Interviewer: The target is the bacterial copper efflux regulator of the MerR family.

Target sequence: MTYFTIGKLSRALGIRPDTIRYYERNGLLPPPARSSAGYRTYGDADLERVRFIRKGQQLGFTLREIGSLLDLRASDTATTADVLAITESKINEATTRIDDLTRIKTALSALSAQCSIDIPIADCPILAHLASIPRGSPPGDGDPHAARAVKASI

Starting binder: GGLYDELSEEVKDIFDEAFMDSYLLNTFFPDLYSRLKKSGLVSEDTLNRIEYYYYHSDDMDDFLDYLFNQ

Here is the predicted structure of the unmutated complex.
């Protein structure tokens, strides 16, 4: 029979004992068995369960969603459709993040393309863009810099 | 002894709910801070301690270590 103390489990997983205790408090781990001395003991199933939780977090699942996945895995009646519904939500979130990053990349590429190498820093279009007032701010007093800076939109 | 043990059960519930709705420290802390501030249940000193822990943490494990032991 093999078991882990909380310290051994912590070292095997590379996480702190307080994280393990907080998972227990929040129902992500079942209440552990206790030794005759009263301290927590864990088995291979607990090690596997925490690894499952950490992998889910790495994919961007919230701990509540991971709890739902663990419940589905233990269900005699759940099907892959249930898991796919949760996963498709995360794929959609990831797609939105990719779209946002693509817009940022495109904006940075366009700004970079405007900048000649080895010009004075005062003439840098990238820094000028970052200093500009957002769209809809007309040049109130005829300032040529204000007018030129307003054009850059992302 | 850390800060978490000093908190009321109602405030602990706020921590627990924000924790369950997160997957990493950088999603957890802004949500937690907002909920705590909105609640009016914690002092500014407590908010400052929690914010200090956040800025001195690299990940969720570090933050929880501060919370439970500092």
């Amino acid at each position: 029979m093999t078991y882990f103390t909380i310290g051994k489990l912590s070292r095997a997983l590379g996480i702190r004992p307080d994280t393990i205790r907080y998972y227990e408090r929040n129902g992500l781990l079942p209440p552990p068995a206790r030794s005759s001395a009263g301290y927590r003991t864990y088995g291979d199933a607990d090690l596997e369960r925490v690894r499952f939780i950490r992998k889910g977090q790495q994919l961007g699942f919230t701990l509540r969603e991971i709890g739902s996945l663990l419940d589905l895995r233990a269900s005699d009646t759940a099907t892959t459709a249930d898991v796919l519904a949760i996963t498709e939500s995360k794929i959609n979130e990831a797609t939105t993040r990719i779209d946002d990053l693509t817009r940022i990349k495109t904006a940075l590429s366009a700004l970079s393309a405007q900048c000649s190498i080895d010009i004075p820093i005062a003439d840098c279009p990238i820094l000028a863009h970052l200093a500009s007032i957002p769209r809809g701010s007309p040049p109130g007093d005829g300032d040529p810099h204000a007018a030129r800076a307003v054009k850059a939109s992302i | 002894g850390g800060l978490y043990d000093e908190l009321s059960e109602e405030v602990k519930d706020i921590f627990d709910e924000a924790f369950m709705d997160s997957y990493l420290l950088n999603t957890f802390f802004p949500d937690l801070y907002s909920r705590l501030k909105k609640s009016g249940l914690v002092s500014e000193d407590t908010l400052n301690r929690i914010e200090y822990y956040y800025y001195h943490s690299d990940d969720m494990d570090d933050f929880l270590d501060y919370l439970f032991n500092q």

Designer: All structures and binding outcomes here are predictions from modelled complexes, not measurements.

Interviewer: The first trial is M20R/F68Y, with the starting binder as the reference. M20 sits against the target's N26, L28, L63 and R64, and F68 against its D18 and Y22. Will the target be bound less tightly?

Designer: Yes, far less tightly in the prediction, with no reliable bound arrangement. Arginine may be unwelcome beside the target's leucines and positive R64, but either mutation could be responsible.

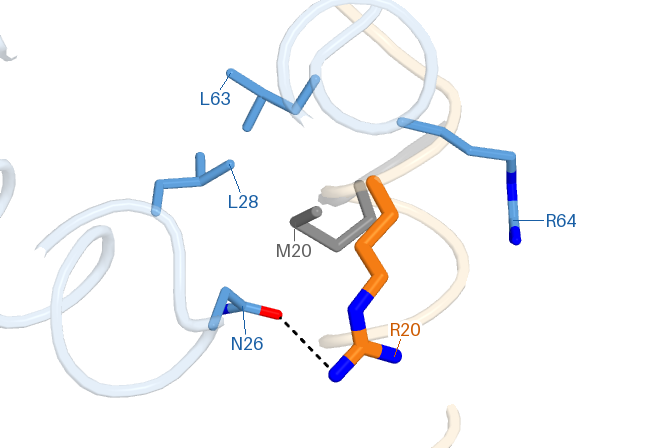
M20R beside the target's N26, L28, L63 and R64, with the old side chain gray, the new one orange and target residues blue. The close-ups each come from a single predicted structure, whose polar contacts are dashed; some don't hold up in repeat predictions, and the text doesn't count them.

Interviewer: F19, in the binder's first helix, nestles among the target's Y22, Y23, N26 and L63. Can F19Q be regarded as beneficial?

Designer: No, it is predicted to be severely detrimental, leaving the binder's placement uncertain. Polar glutamine probably cannot replace a phenyl ring against that largely aromatic and nonpolar patch.

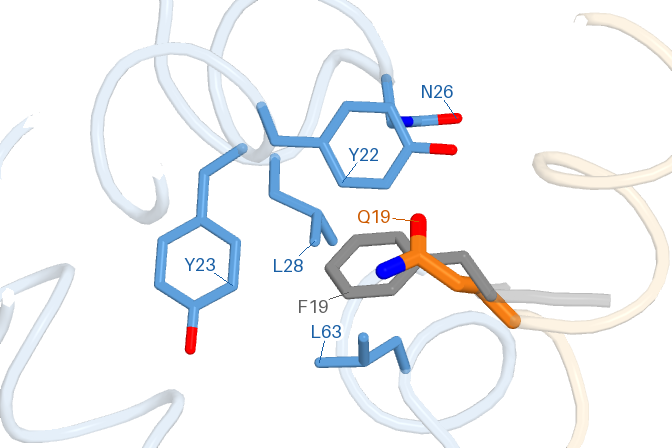
F19Q overlaid on the reference pose, with the target's Y22, Y23, N26, L28 and L63.

Interviewer: I'm thinking about F68Y alone, where the binder's fourth helix meets the target's D18 and Y22. Worth it?

Designer: Probably not; binding is predicted to fall sharply, and no convincing complex emerges. Tyrosine adds only a hydroxyl, so the site may lack room or a suitable partner for it. This mutation could account for the first trial by itself.

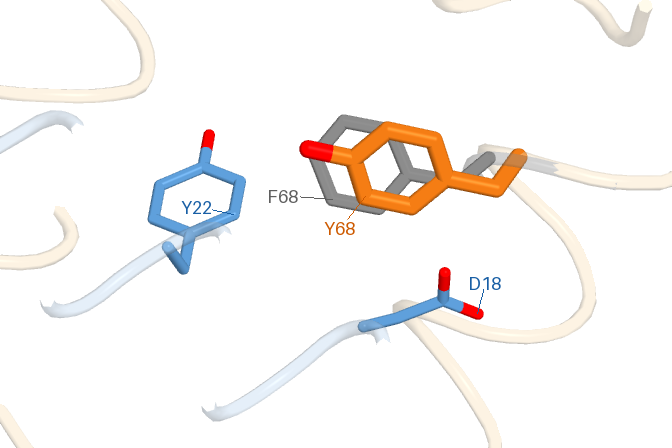
F68Y with the target's D18 and Y22.

Interviewer: In that helix, L64 rests on the target's T19 and Y22, near the binder's F68. Is binding preserved, improved or reduced following L64V/F68M?

Designer: Greatly reduced, by prediction, with no dependable docking. Valine is smaller and methionine lacks a ring, so together they may cover the target's Y22 poorly. Their effects can't be separated.

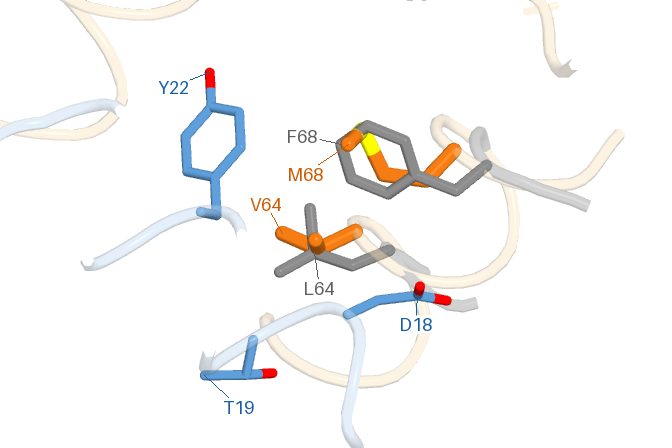
L64V/F68M with the target's D18, T19 and Y22.

Interviewer: The binder's loop residue Y23 lies against the target's G60 and F61 and makes a backbone hydrogen bond with its Q57. Does Y23L outperform the reference?

Designer: No, it is predicted to underperform badly, and its position is unresolved. Glycine leaves the target's backbone exposed, and a flat tyrosine may cover that better than a branched leucine.

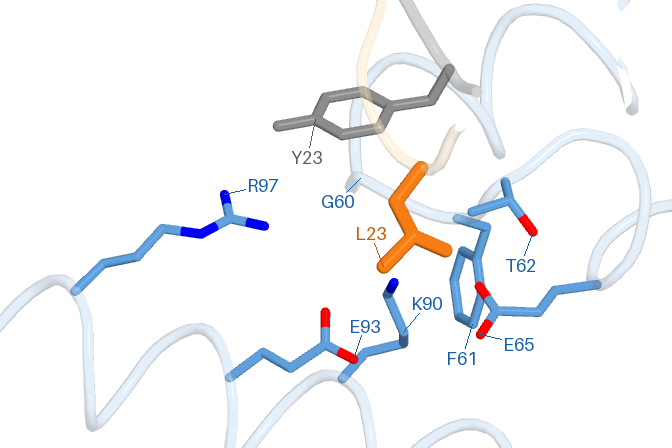
Y23L overlaid on the reference pose, near target residues including G60, F61 and T62.

Interviewer: E17 forms a salt bridge with the target's R64, while M20 both packs against the target's L63 and R64 and bonds to their backbone. What is the expected outcome of E17Y/M20L?

Designer: Likely much impaired relative to the reference, with no trustworthy complex. Leucine is nonpolar too, but its branch may fit poorly where flexible methionine lies. The change at 17 confounds that reading.

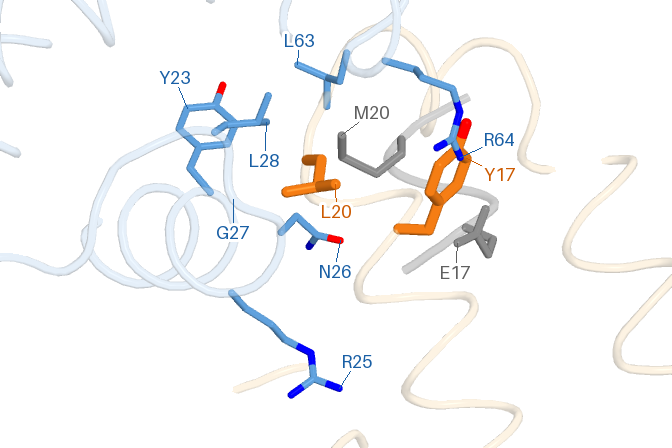
E17Y/M20L overlaid on the reference pose, near target residues including N26, L28, L63 and R64.

Interviewer: Y23 covers the target's G60 and F61, and F68 touches its D18 and Y22. Will the target be bound less tightly after Y23F/F68L?

Designer: Yes, much less tightly, the prediction suggests, and the binder finds no clear seat. Position 23 loses its hydroxyl and 68 its ring. Position 68 already looks sensitive, so this doesn't establish that the hydroxyl matters.

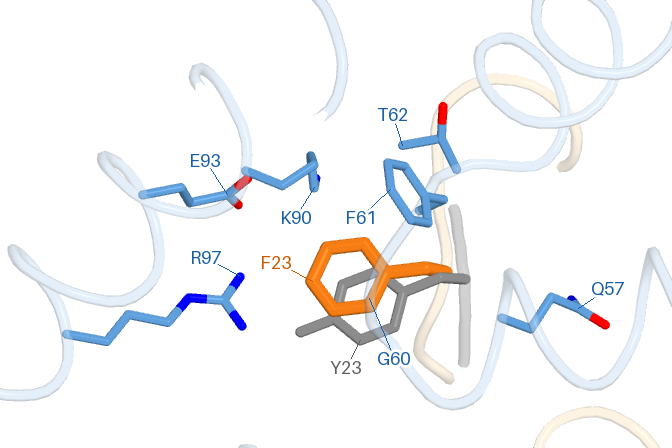
Y23F near target residues including Q57, G60 and F61.

Interviewer: Can M20Y, in the spot lined by the target's N26, L28, L63 and R64, be regarded as beneficial?

Designer: No, it is predicted to be strongly detrimental, with no credible binding mode. This isolates position 20. I infer a fit suited to slender methionine, where a rigid ring could disturb the nearby backbone hydrogen bonds.

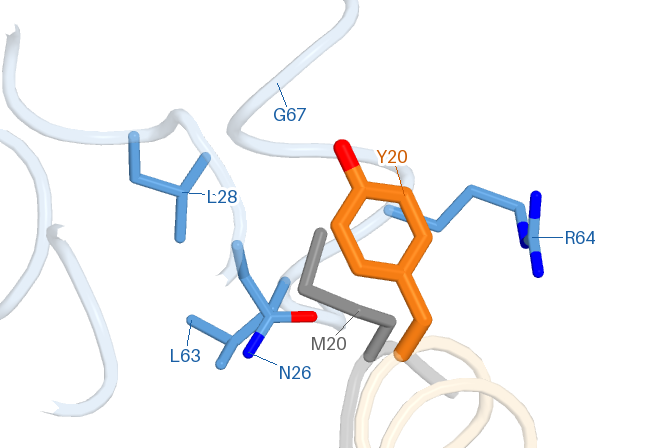
M20Y with the target's N26, L28, L63, R64 and G67.

Interviewer: The binder's loop residue Y4 leans on the target's Y22 and R25 and hydrogen-bonds to the latter, while F15 only grazes that Y22. Is Y4M/F15A worth it?

Designer: Probably not; a large loss is predicted, with no settled placement. Two aromatic rings go at once. The first may matter for target contact and the second for the binder's own fold, but neither is isolated.

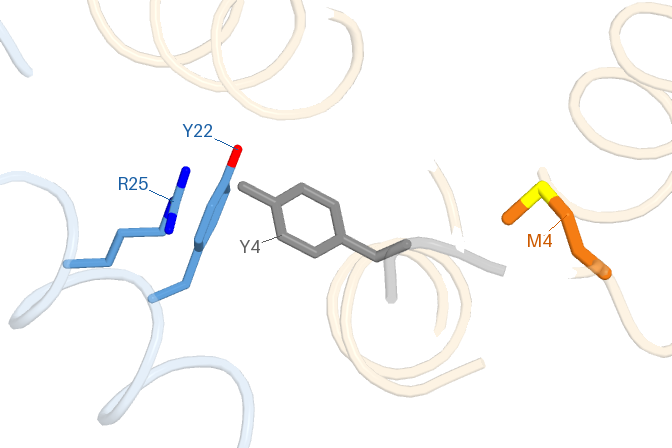
Y4M overlaid on the reference pose, with the target's Y22 and R25.

Interviewer: E17 pairs with the target's R64. D61, in the fourth helix, touches the target's R16, hydrogen-bonds to its T19 and forms a salt bridge with its R54. Is binding preserved, improved or reduced following E17Y/D61S?

Designer: Heavily reduced in the model, which cannot place the binder reliably. Two negative charges facing arginines disappear. Serine probably cannot reproduce the network around D61, though E17Y may contribute.

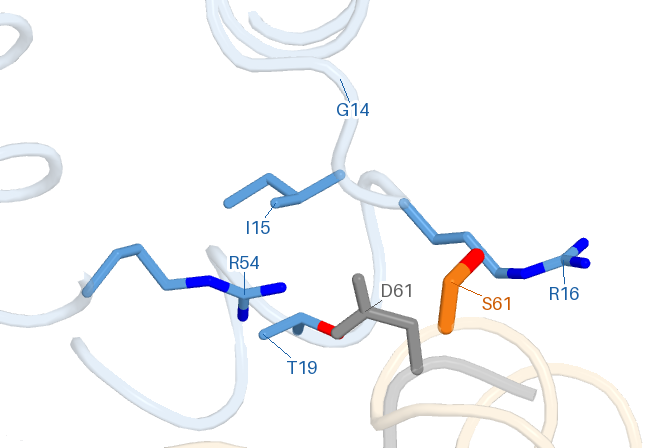
D61S overlaid on the reference pose, near target residues including R16, T19 and R54.

Interviewer: Y4 contacts the target's Y22 and R25, and Y55, in the binder's third helix, has no consistent target contact. Does Y4F/Y55E outperform the reference?

Designer: Yes, it is predicted to outperform and becomes the reference. F4 keeps both packing contacts without the hydrogen bond, suggesting the ring suffices. E55 forms a salt bridge with the target's R148, and the binder's N26 and D61 gain packing against the target's A152 and T19, respectively. The new charge pair may help, but neither mutation can take sole credit.

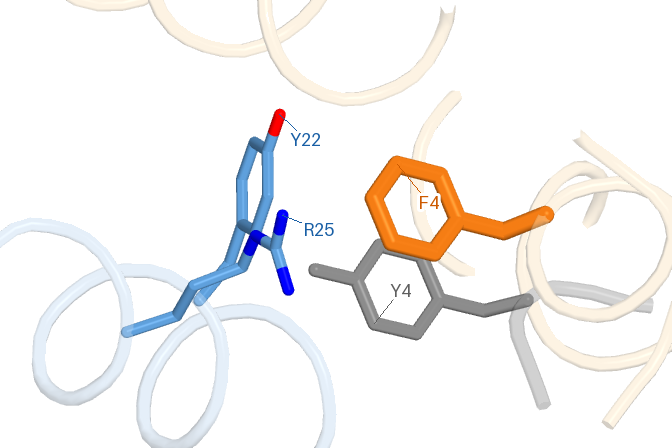
Y4F with the target's Y22 and R25.

Interviewer: Y33, in the binder's second helix, touches the target's H145, and L64 meets its T19 and Y22. What should we expect from Y33L/L64I?

Designer: Binding is likely far weaker than the reference's, with no well-defined complex. Losing the ring at 33 might unsettle the binder's helices, or isoleucine might fit differently at 64. This trial alone cannot say.

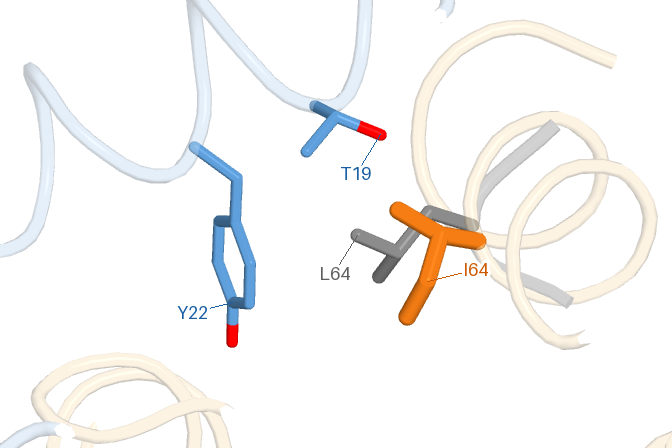
L64I overlaid on the reference pose, with the target's T19 and Y22.

Interviewer: Y54, in the third helix, rests against the target's R148, and L64 against its T19 and Y22. Will the target be bound less tightly after Y54H/L64I?

Designer: No, more tightly by prediction, so both mutations join the reference. I64 packs against the target's D18 and Y22, which may be a better fit. H54 has no lasting target contact, and the binder's Y33 and E51 lose their contacts with the target's H145 and R148, respectively. The source of the gain is uncertain, but isoleucine can evidently be accommodated, which casts suspicion on Y33L in the previous trial.

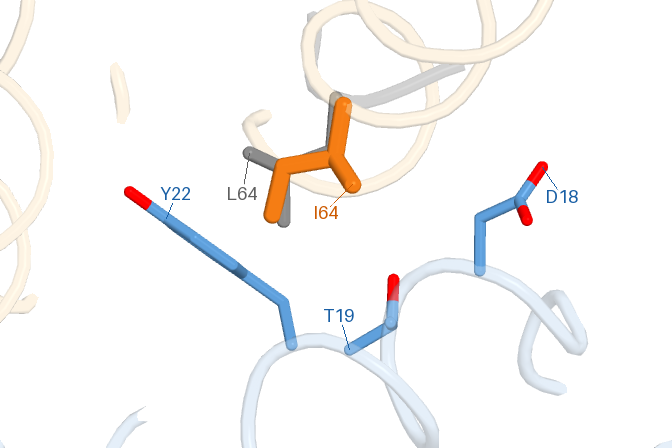
L64I with the target's D18, T19 and Y22.

Interviewer: E17 bonds to the target's R64, and M20 fills the space by its N26, L28, L63 and R64. Can E17K/M20V be regarded as beneficial?

Designer: No, the prediction is strongly detrimental, with no secure docking. Valine is short and a poor helix former, so it may leave methionine's space unfilled. The charge reversal at 17 is a further variable.

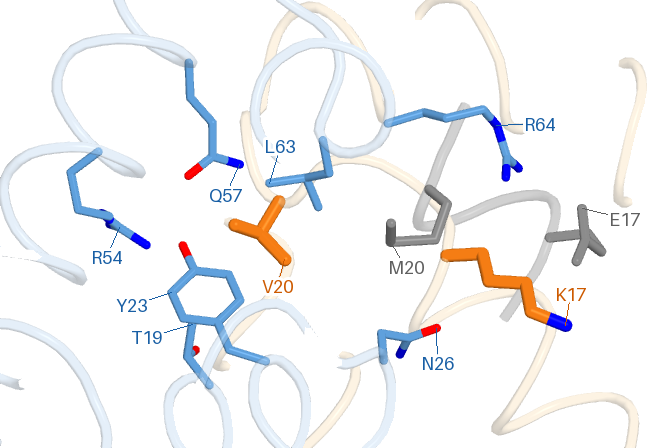
E17K/M20V overlaid on the reference pose, near target residues including N26, L63 and R64.

Interviewer: The binder's N26, in its second helix, brushes the target's R148 and A152, while D61 engages its R16, T19 and R54. Is N26Q/D61K worth it?

Designer: Probably not; predicted binding drops steeply and no reliable arrangement remains. Lysine would bring positive charge near the target's arginines where aspartate complemented them. That seems the likelier cause, although N26Q isn't excluded.

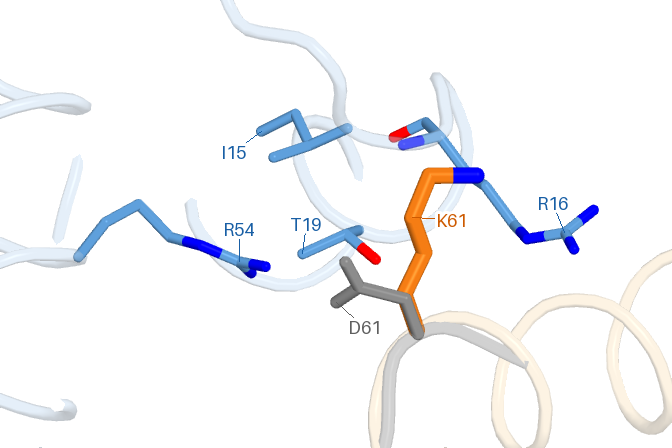
D61K overlaid on the reference pose, with the target's I15, R16, T19 and R54.

Interviewer: The binder's loop residue L24 makes no regular contact with the target. Is binding preserved, improved or reduced following L24R?

Designer: Improved, according to the prediction, and it is carried into the reference. R24 comes near the target's R97, a like charge, while the binder's F15 gains a backbone hydrogen bond with the target's Y22. These contacts don't readily explain the gain; an indirect effect on the binder's shape is possible.

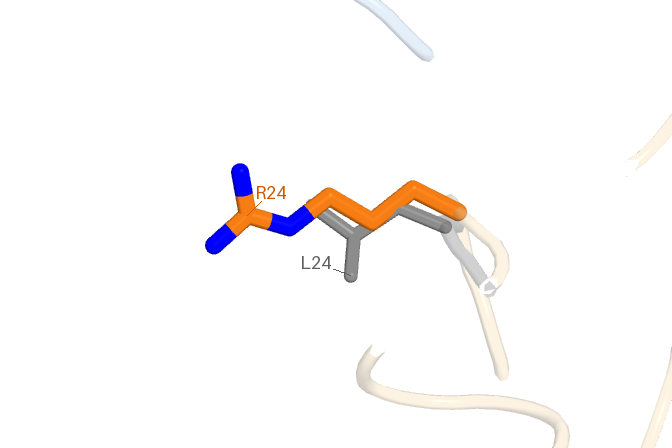
L24R, with no target residue close enough to be drawn.

Interviewer: E17 pairs with the target's R64. D65, in the fourth helix, packs against and forms a salt bridge with the target's R16, but also sits near its negative D18. Does E17K/D65Y outperform the reference?

Designer: No, they are predicted to perform alike, so the reference stays. K17 only skims the target's R64, and Y65 still packs on its R16. The binder's F68 loses contact with the target's D18, and R24 no longer approaches the target's R97. Relieving repulsion may offset the lost salt bridges. Since E17K is tolerated here, M20V looks the likelier cause of their joint loss earlier.

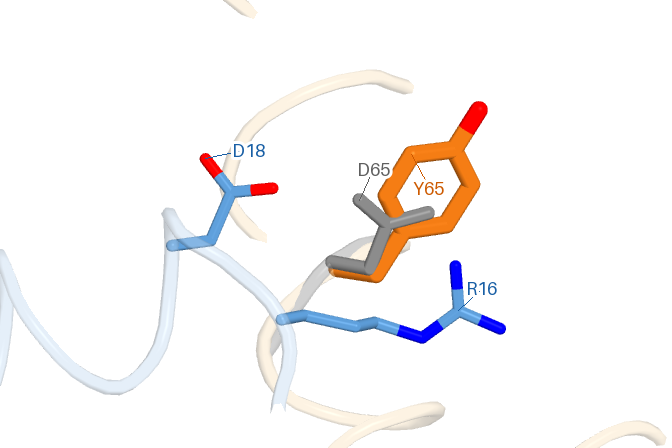
D65Y with the target's R16 and D18.

Interviewer: Which design is best overall?

Designer: The one carrying Y4F/L24R/Y54H/Y55E/L64I, predicted to bind far better than the start, with a confidently modelled interface.

Final binder: GGLFDELSEEVKDIFDEAFMDSYRLNTFFPDLYSRLKKSGLVSEDTLNRIEYYHEHSDDMDDFIDYLFNQ

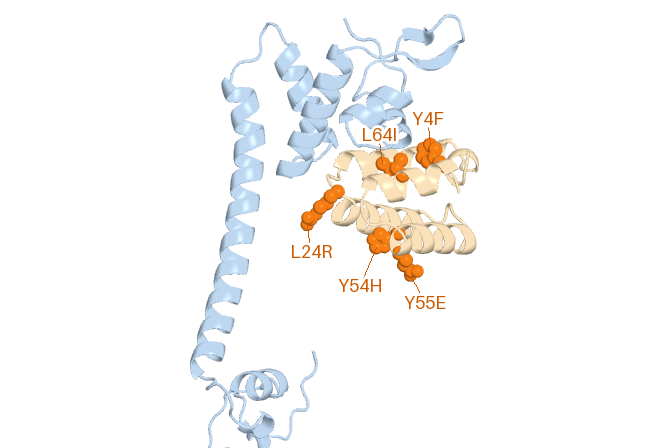
The final complex, with the target pale blue, the binder pale orange and side chains that differ from the start as orange spheres.

Interviewer: What does this target want from a binder?

Designer: The predictions favor nonpolar side chains of the right shape around the target's Y22 and L63: phenylalanine at binder positions 19 and 68, methionine at 20, a ring at 4, and isoleucine or leucine at 64. They also favor tyrosine at 23, over the target's G60.

Around that core, acidic residues meet the target's arginines. Aspartate at 61 looks worth keeping, though it is only changed in pairs. The binder's D16, D21 and D62 make salt bridges but go untested, while the charges at 17 and 65 appear jointly replaceable. Arginine at 24 is favored for unclear reasons, and histidine at 54 and glutamate at 55 only alongside other mutations.

The predictions argue against glutamine at 19, tyrosine at 20 or 68, leucine at 23 and, less certainly, lysine or serine at 61, leucine at 33 and other replacements at 20 or 68. In this core, even one added hydroxyl can be enough to lose the modelled complex.